Q: The target is a GNAT family N-acetyltransferase.

Target sequence: MPDLVWDDVRDLFDPEVMGALPDVSVPGTSVADWQAVFDLVRSSGWPWEYLEGGVAGQLPPAAEVLARPDDADTAVLRVWPAPEVLMIFRPVSADEIAFDIDLRELQGQGGVDLLCAFLASVGRRLDKPVTMTAEGDYENPVLGFVPSADAVMLLADSRLN

Starting minibinder sequence: MKNIPIKIIVSDGRPFLSNKVIDAAKEDAREAYRLFKRLSAHGDGTPEAIEELRELLERALNR

Predicted structure:
């Protein structure tokens, strides 16, 4: 049984409602959590690419990426859990793991299932919640992986009700 | 005036900002950050779009 059913969550996957690129966040993380995500990506079989200032290279230890000066050009870890789906991690600070998704790539039940599986993969690896918000609306998560449920759940419906 | 240098590196139509600018923009320049994310994801950062991004960032962060 899928965690979320497309017909129930269509608005949360609508780029006109959410913005095309909602934010996904794991708050309260550490360098070790970032390293766990780097290790997950390396071991996943997912294609990935690491860039600093647009120059592709080897993925360093997370401690090195996060120790870069704050005026350094951003590091980006691009991950394709499916050929047409891109997740973009931006390791800016140790205490939050954040990545972008593109809802236009995640339509239909197949898109929902893929997103839920990806959120759960990250959340299980970290034993932490992984939440999605509308673009720029950081204080109002609408869905997320809940470790105690071992599932991705709606959060916006409970607020609306 | 504020002292956040706005340097934008463009590769394959995709802008790259510094960590300092990213942190500041997420808090204080959300419209600019949304444009940055779209250009970065789609690779459609023409010179005109990049100049618009720079102007939005300068106005919001260094005003």
């Amino acid at each position: 049984m899928p965690d979320l059913v497309w017909d129930d969550v269509r608005d949360l996957f609508d780029p006109e409602v959410m913005g095309a690129l909602p934010d996904v966040s794991v708050p309260g993380t550490s360098v070790a959590d970032w390293q766990a995500v780097f290790d997950l990506v390396r071991s996943s079989g997912w294609p990935w690419e690491y860039l600093e200032g647009g120059v592709a290279g080897q993925l360093p230890p997370a401690a090195e990426v996060l120790a870069r000066p704050d005026d350094a050009d951003t590091a980006v870890l691009r991950v394709w859990p499916a050929p047409e789906v891109l997740m973009i991690f931006r390791p800016v600070s140790a205490d939050e793991i954040a990545f972008d998704i593109d809802l236009r790539e995640l339509q239909g039940q197949g898109g929902v299932d893929l997103l839920c599986a990806f959120l759960a993969s990250v959340g299980r690896r970290l034993d932490k919640p992984v939440t999605m918000t509308a673009e720029g609306d950081y204080e109002n998560p609408v869905l997320g992986f809940v470790p105690s449920a071992d599932a991705v759940m709606l959060l916006a419906d409970s607020r609306l009700n | 005036m504020k002292n956040i240098p706005i340097k934008i590196i463009v590769s394959d139509g995709r802008p790259f900002l510094s960590n300092k600018v990213i942190d500041a923009a997420k808090e204080d320049a959300r419209e600019a950050y949304r444009l940055f994310k779209r250009l970065s994801a789609h690779g459609d950062g023409t010179p005109e779009a990049i100049e618009e991004l720079r102007e939005l960032l300068e106005r919001a962060l260094n005003r």

A: All structures and binding outcomes here are computed predictions, not measurements.

Q: What does Phe36Met do to the binder's affinity for the target?

A: It lowers predicted affinity sharply. Phe36, in the binder's second helix, rests against target Arg90, and with methionine no reliable bound arrangement emerges. A flat aromatic ring probably suits the arginine better than a flexible chain does.

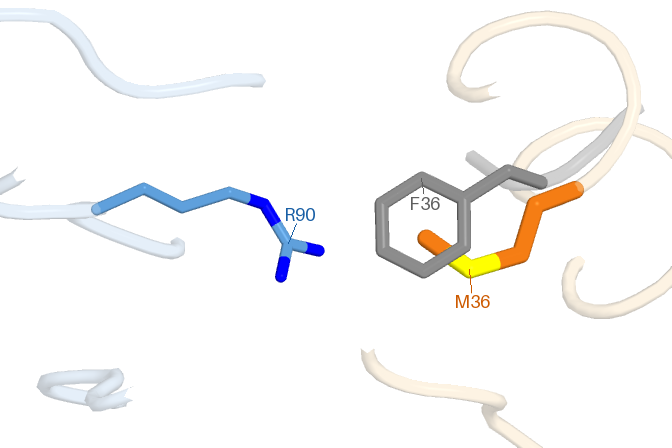
Phe36Met beside target Arg90, with the old side chain gray, the new one orange and target residues blue. The close-ups each come from a single predicted structure, whose polar contacts are dashed; the text counts only contacts that most of the models share.

Q: Evaluate Arg38Met: better binder, worse binder, or equivalent?

A: Equivalent, as modelled. Binder Arg38 only grazes target Leu21, while methionine packs against it. The added nonpolar contact brings no clear gain, so the starting sequence remains the working design.

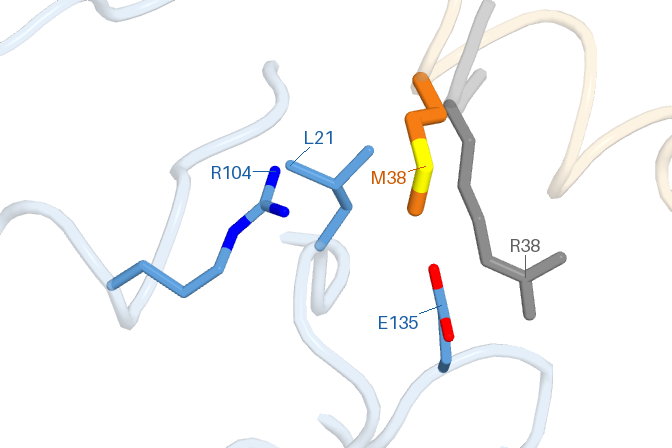
Arg38Met with target Leu21, Arg104 and Glu135.

Q: Would Phe36Val be preferred over the working design?

A: No, the working design is predicted to bind far better. The variant has no dependable placement on the target. Valine, like methionine, is hydrophobic, which suggests that packing on target Arg90 takes the ring's size or shape as well.

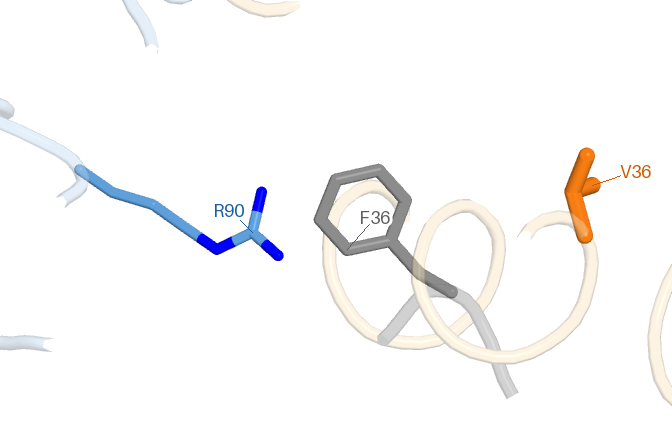
Phe36Val, overlaid on the earlier pose, with target Arg90.

Q: Does Tyr33Gln + Arg38Glu make this a weaker binder?

A: Yes, it is predicted to be weaker. Binder Glu38 gains a salt bridge to target Arg104, but Gln33 loses the tyrosine's light touch on target Arg90, and binder Ile22 comes off target Val92. Neither mutation can be blamed separately.

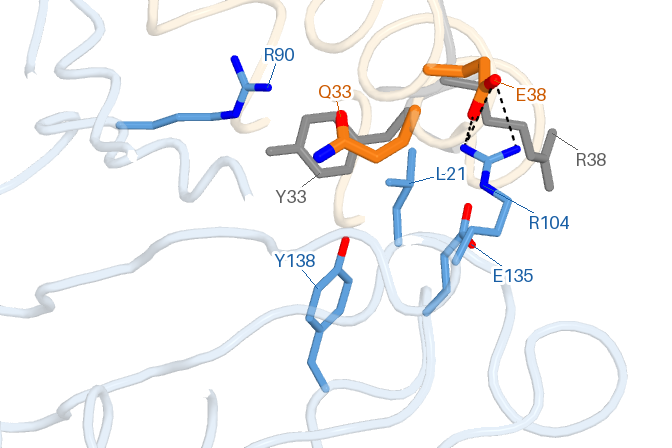
Tyr33Gln + Arg38Glu with target Leu21, Arg90, Arg104 and Tyr138.

Q: Could Asp23Arg cost the binder some of its grip?

A: No, the predicted grip tightens greatly. Binder Asp23, in the first helix, hardly reaches target Val92. Arginine packs on that residue, hydrogen-bonds to its backbone and forms a salt bridge with target Asp70. A long, positive side chain seems to suit these two target loops much better than a short acid. Asp23Arg joins the working design.

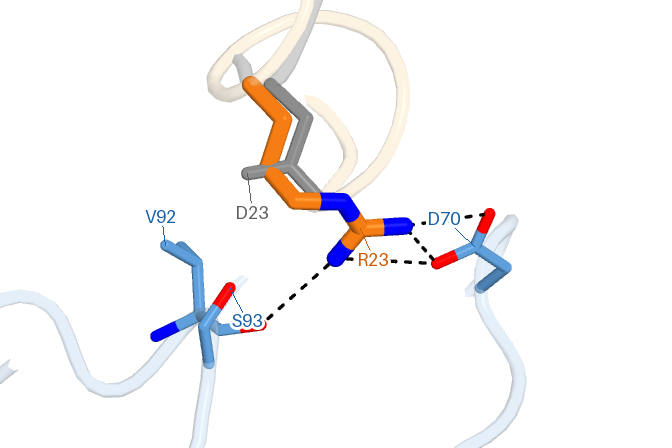
Asp23Arg with target Asp70, Val92 and Ser93.

Q: What does Lys26Met do to affinity?

A: It lowers computed affinity a great deal. Lys26, in the binder's first helix, forms a salt bridge with target Glu96 and a backbone hydrogen bond to target Tyr138. Methionine loses both and merely brushes the tyrosine. Since the side chains are similar in length, the missing charge is the likely cause.

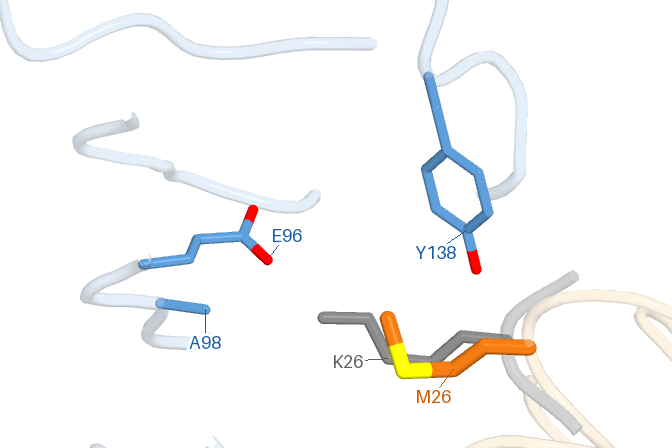
Lys26Met with target Glu96, Ala98 and Tyr138.

Q: Is Arg23Glu better, worse, or equivalent?

A: Worse, by prediction. Glutamate still lies against target Val92, but loses the hydrogen bond to its backbone and the salt bridge to target Asp70. Bringing an acid back near that aspartate plausibly adds repulsion.

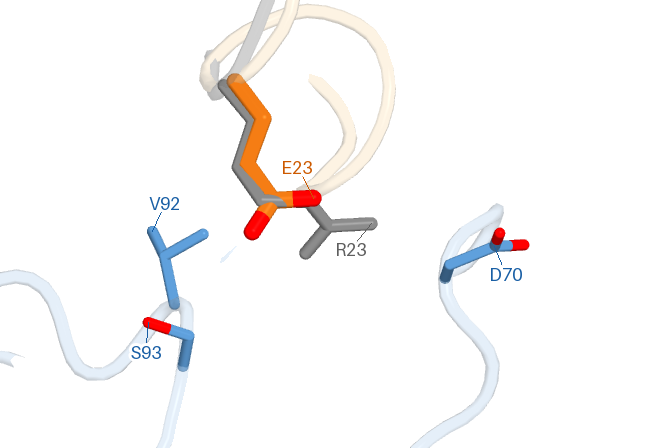
Arg23Glu with target Asp70, Val92 and Ser93.

Q: Would Lys37Tyr be preferred for engaging the target?

A: No, it is expected to bind far worse. Lys37, in the binder's second helix, pairs with target Asp23 and hydrogen-bonds to the backbone of target Leu21. Tyrosine keeps the packing on target Leu21 and Asp100 but makes neither polar link. This acidic patch appears to need a positive charge.

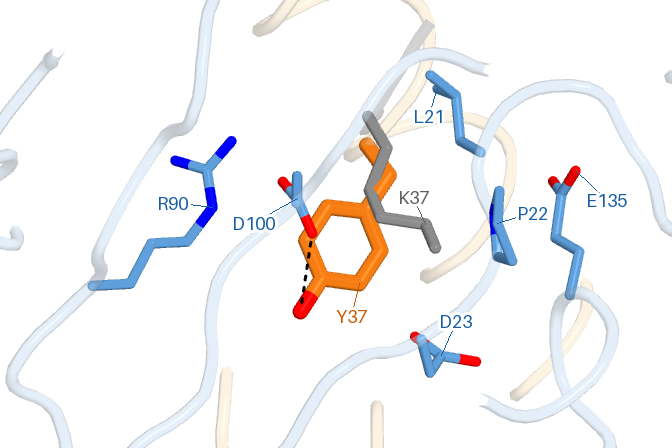
Lys37Tyr with target Leu21, Asp23, Asp100 and Glu135.

Q: Does Asn19Val weaken the binder?

A: Yes, predicted binding is much weaker. Asn19, in the binder's first helix, hydrogen-bonds to target Thr74 and sits against target Val92. With valine, no trustworthy complex emerges. Its side chain cannot form that bond, and its branching may also fit the helix poorly.

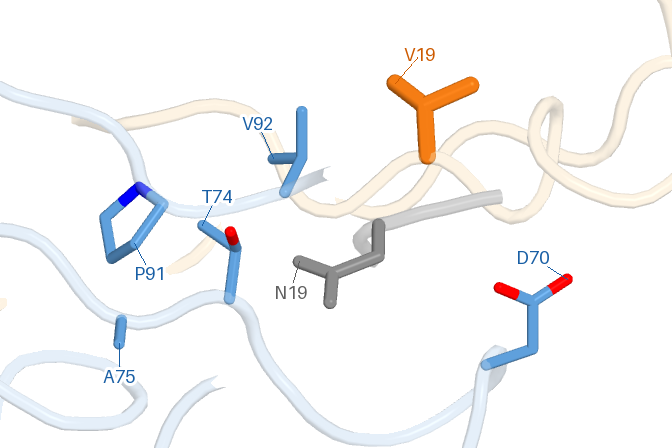
Asn19Val, overlaid on the earlier pose, with target Asp70, Thr74 and Val92.

Q: Could Lys7Arg + Arg23Gln loosen the grip?

A: No, the modelled grip stays about as before. Binder Gln23 keeps only the packing on target Val92. Meanwhile Arg7, in a binder loop, turns a faint contact with target Asp73 into a salt bridge and hydrogen-bonds to the backbone of target Asp71. Gains may offset losses, or a neutral residue may suffice at binder position 23. Neither mutation is kept.

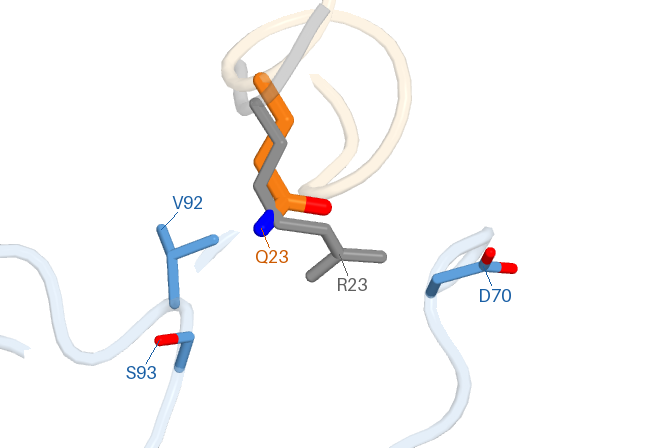
Arg23Gln with target Asp70, Val92 and Ser93.

Q: What does Arg14Asp + Arg34Tyr do to affinity?

A: Predicted affinity falls steeply. Arg14, on the binder's second strand, lies against target Arg78, and binder Arg34 forms a salt bridge with target Glu135. The variant cannot be placed with confidence, and this pair alone does not show which mutation matters.

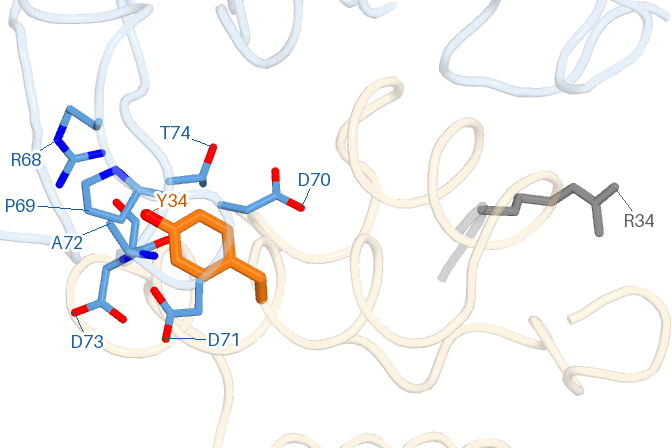
Arg34Tyr, overlaid on the earlier pose, with target residues Arg68 through Thr74.

Q: Evaluate Arg14Asp alone: better, worse, or equivalent?

A: Far worse in the prediction, again without a reliable pose, so this mutation is damaging by itself. Binder Arg14 sits near the like charge of target Arg78, where an acid might have seemed attractive. The contacts do not explain the result.

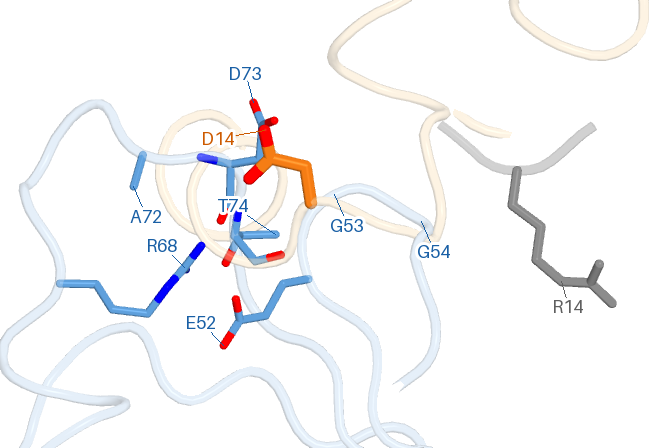
Arg14Asp, overlaid on the earlier pose, with target Glu52, Gly54, Arg68 and Asp73.

Q: Would Arg14Leu + Arg38Ala be preferred over the working design?

A: No, the working design is computed to bind far better. The pair removes the like charge beside target Arg78 and shortens the side chain near target Leu21, yet yields no convincing complex. Since binder position 38 tolerates methionine, losing Arg14 is the likelier cause, though this design does not isolate it.

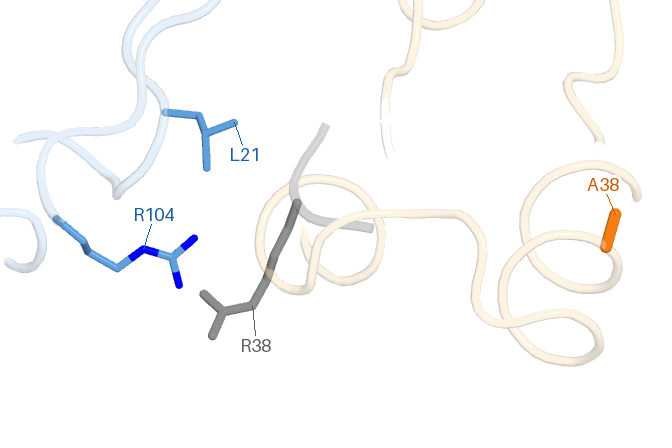
Arg38Ala, overlaid on the earlier pose, with target Leu21 and Arg104.

Q: Does Tyr33Trp make a weaker binder?

A: Yes, weaker as modelled. Tyr33, in the binder's second helix, skims target Asp23, Arg90 and Tyr138. Tryptophan adds only a glancing contact with target Asp100, while binder His42 switches its hydrogen bond from target Glu105 to Arg104. The bulkier ring may fit less well, but the contacts give no clear reason.

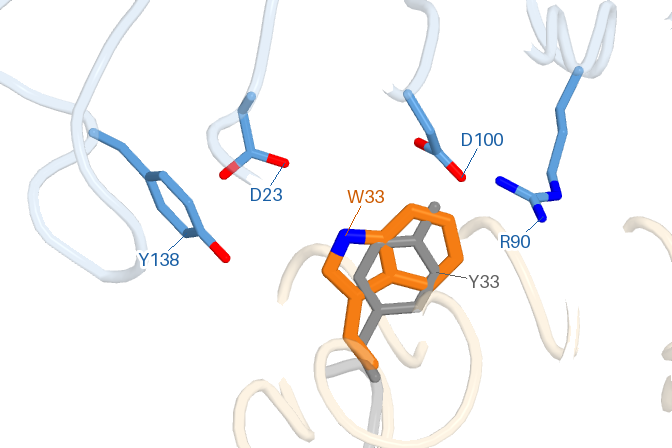
Tyr33Trp with target Asp23, Arg90, Asp100 and Tyr138.

Q: Could Arg30Leu cost the binder some grip?

A: No, the predicted grip is about unchanged. Binder Arg30 forms a salt bridge with target Glu139, hydrogen-bonds to the backbone of target Gly136 and leans on target Tyr138. Leucine gives up the polar links but packs against the latter two residues, which apparently suffices. The working design keeps arginine.

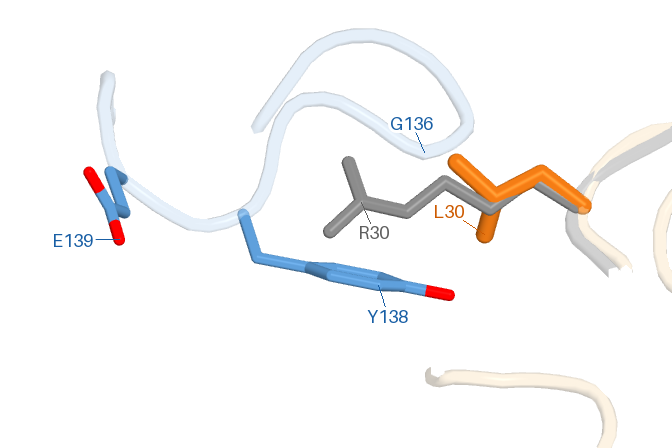
Arg30Leu with target Gly136, Tyr138 and Glu139.

Q: What does Arg34Lys + Lys37Tyr do to affinity?

A: It greatly lowers expected affinity, leaving the binding geometry uncertain. Binder position 34 keeps the positive charge that pairs with target Glu135, but position 37 loses the one that pairs with target Asp23. Lys37Tyr is very harmful alone and could account for the drop.

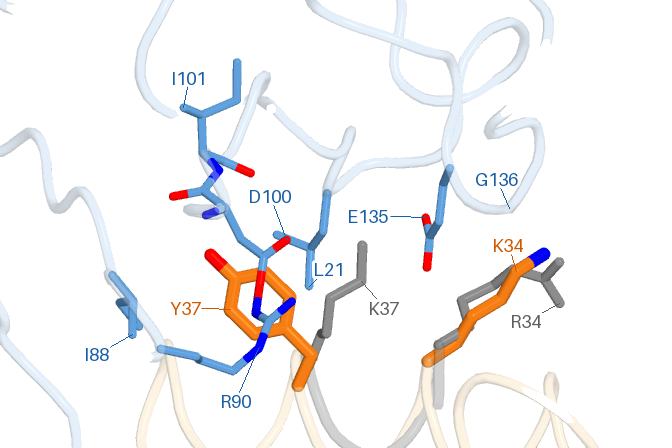
Arg34Lys + Lys37Tyr with target Leu21, Arg90, Asp100 and Glu135.

Q: Is Lys26His + Tyr33Met better, worse, or equivalent?

A: Worse, as computed. Binder His26 packs against target Tyr138 and hydrogen-bonds to it, but the salt bridge to target Glu96 is gone. Binder Met33 loses faint contacts with target Asp23 and Arg90. The missing bridge echoes Lys26Met, though either mutation could contribute.

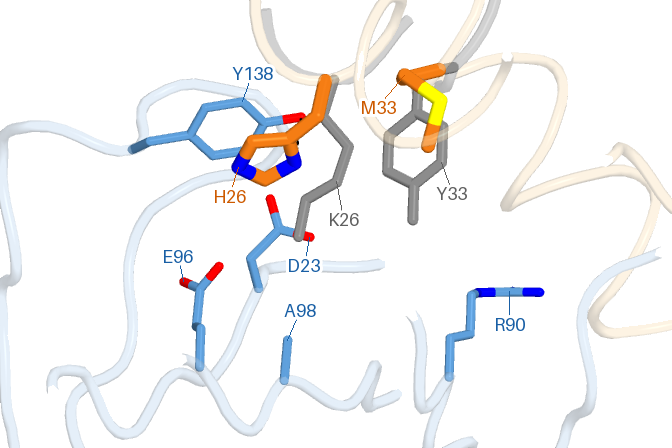
Lys26His + Tyr33Met with target Asp23, Arg90, Glu96 and Tyr138.

Q: Would Lys37Gln be preferred for engaging the target?

A: No, its predicted binding is far worse. Glutamine hydrogen-bonds to target Asp23 and Asp100, but lacks lysine's salt bridge and its hold on target Leu21. Together with Lys37Tyr, this suggests that neither neutral hydrogen bonds nor packing can replace the charge.

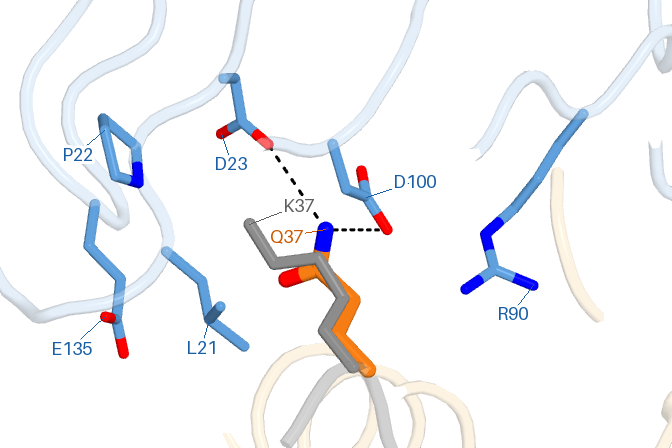
Lys37Gln with target Leu21, Asp23, Asp100 and Glu135.

Q: Does Ile9Thr + Phe16Tyr weaken the binder?

A: No, it is predicted to be stronger. On the binder's first strand, Thr9 hydrogen-bonds to target Asp73, where isoleucine only packs. On the second, Tyr16 stays against target Gly53, Gly54 and Val76, and trades target Leu51 for Asp73. Hydroxyl groups plausibly suit that acid better than nonpolar surfaces do, although the credit cannot be divided. Both mutations enter the working design.

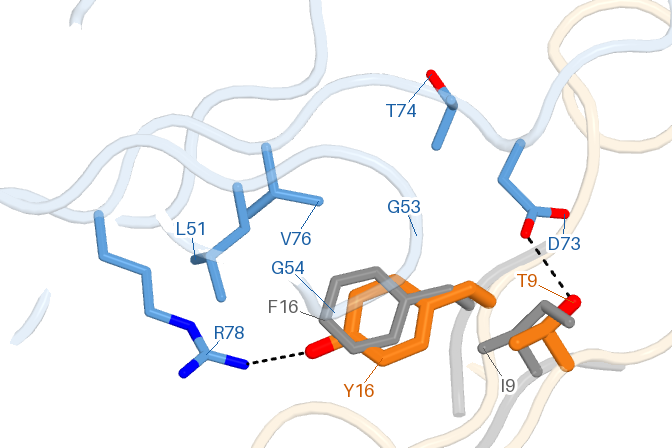
Ile9Thr + Phe16Tyr with target Leu51, Gly53, Gly54, Asp73 and Val76.

Q: Which design is best overall?

A: The one carrying Ile9Thr + Phe16Tyr + Asp23Arg. It is predicted to bind far better than the start, with a confidently modelled interface.

Its sequence: MKNIPIKITVSDGRPYLSNKVIRAAKEDAREAYRLFKRLSAHGDGTPEAIEELRELLERALNR

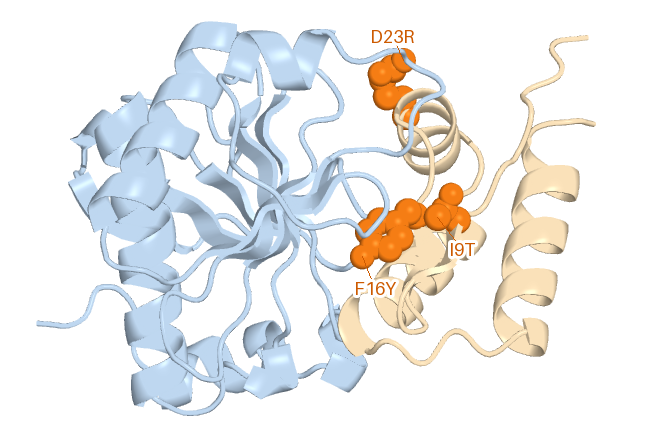
The whole final complex, with the target pale blue, the binder pale orange and the side chains that differ from the start as orange spheres.

Q: What does this target want from a binder?

A: The predictions favor positive side chains facing the target's acids: binder Lys37 at target Asp23 and Glu135, binder Lys26 at target Glu96, and binder Arg23 at target Asp70. They also favor the aromatic ring of binder Phe36 against target Arg90, and the amide of binder Asn19 at target Thr74. Binder Thr9 and Tyr16 are favored as a pair around target Asp73, in a loop that binder Leu17, Asn19 and Lys20 hold through backbone hydrogen bonds.

On the binder, the predictions argue against neutral residues at 26 or 37, acids at 23, valine at 19 and aliphatic residues at 36. They also favor keeping Arg14 and Tyr33, although the contacts do not show why. Leucine at 30 and methionine at 38 are tolerated, but their added packing brings no predicted gain.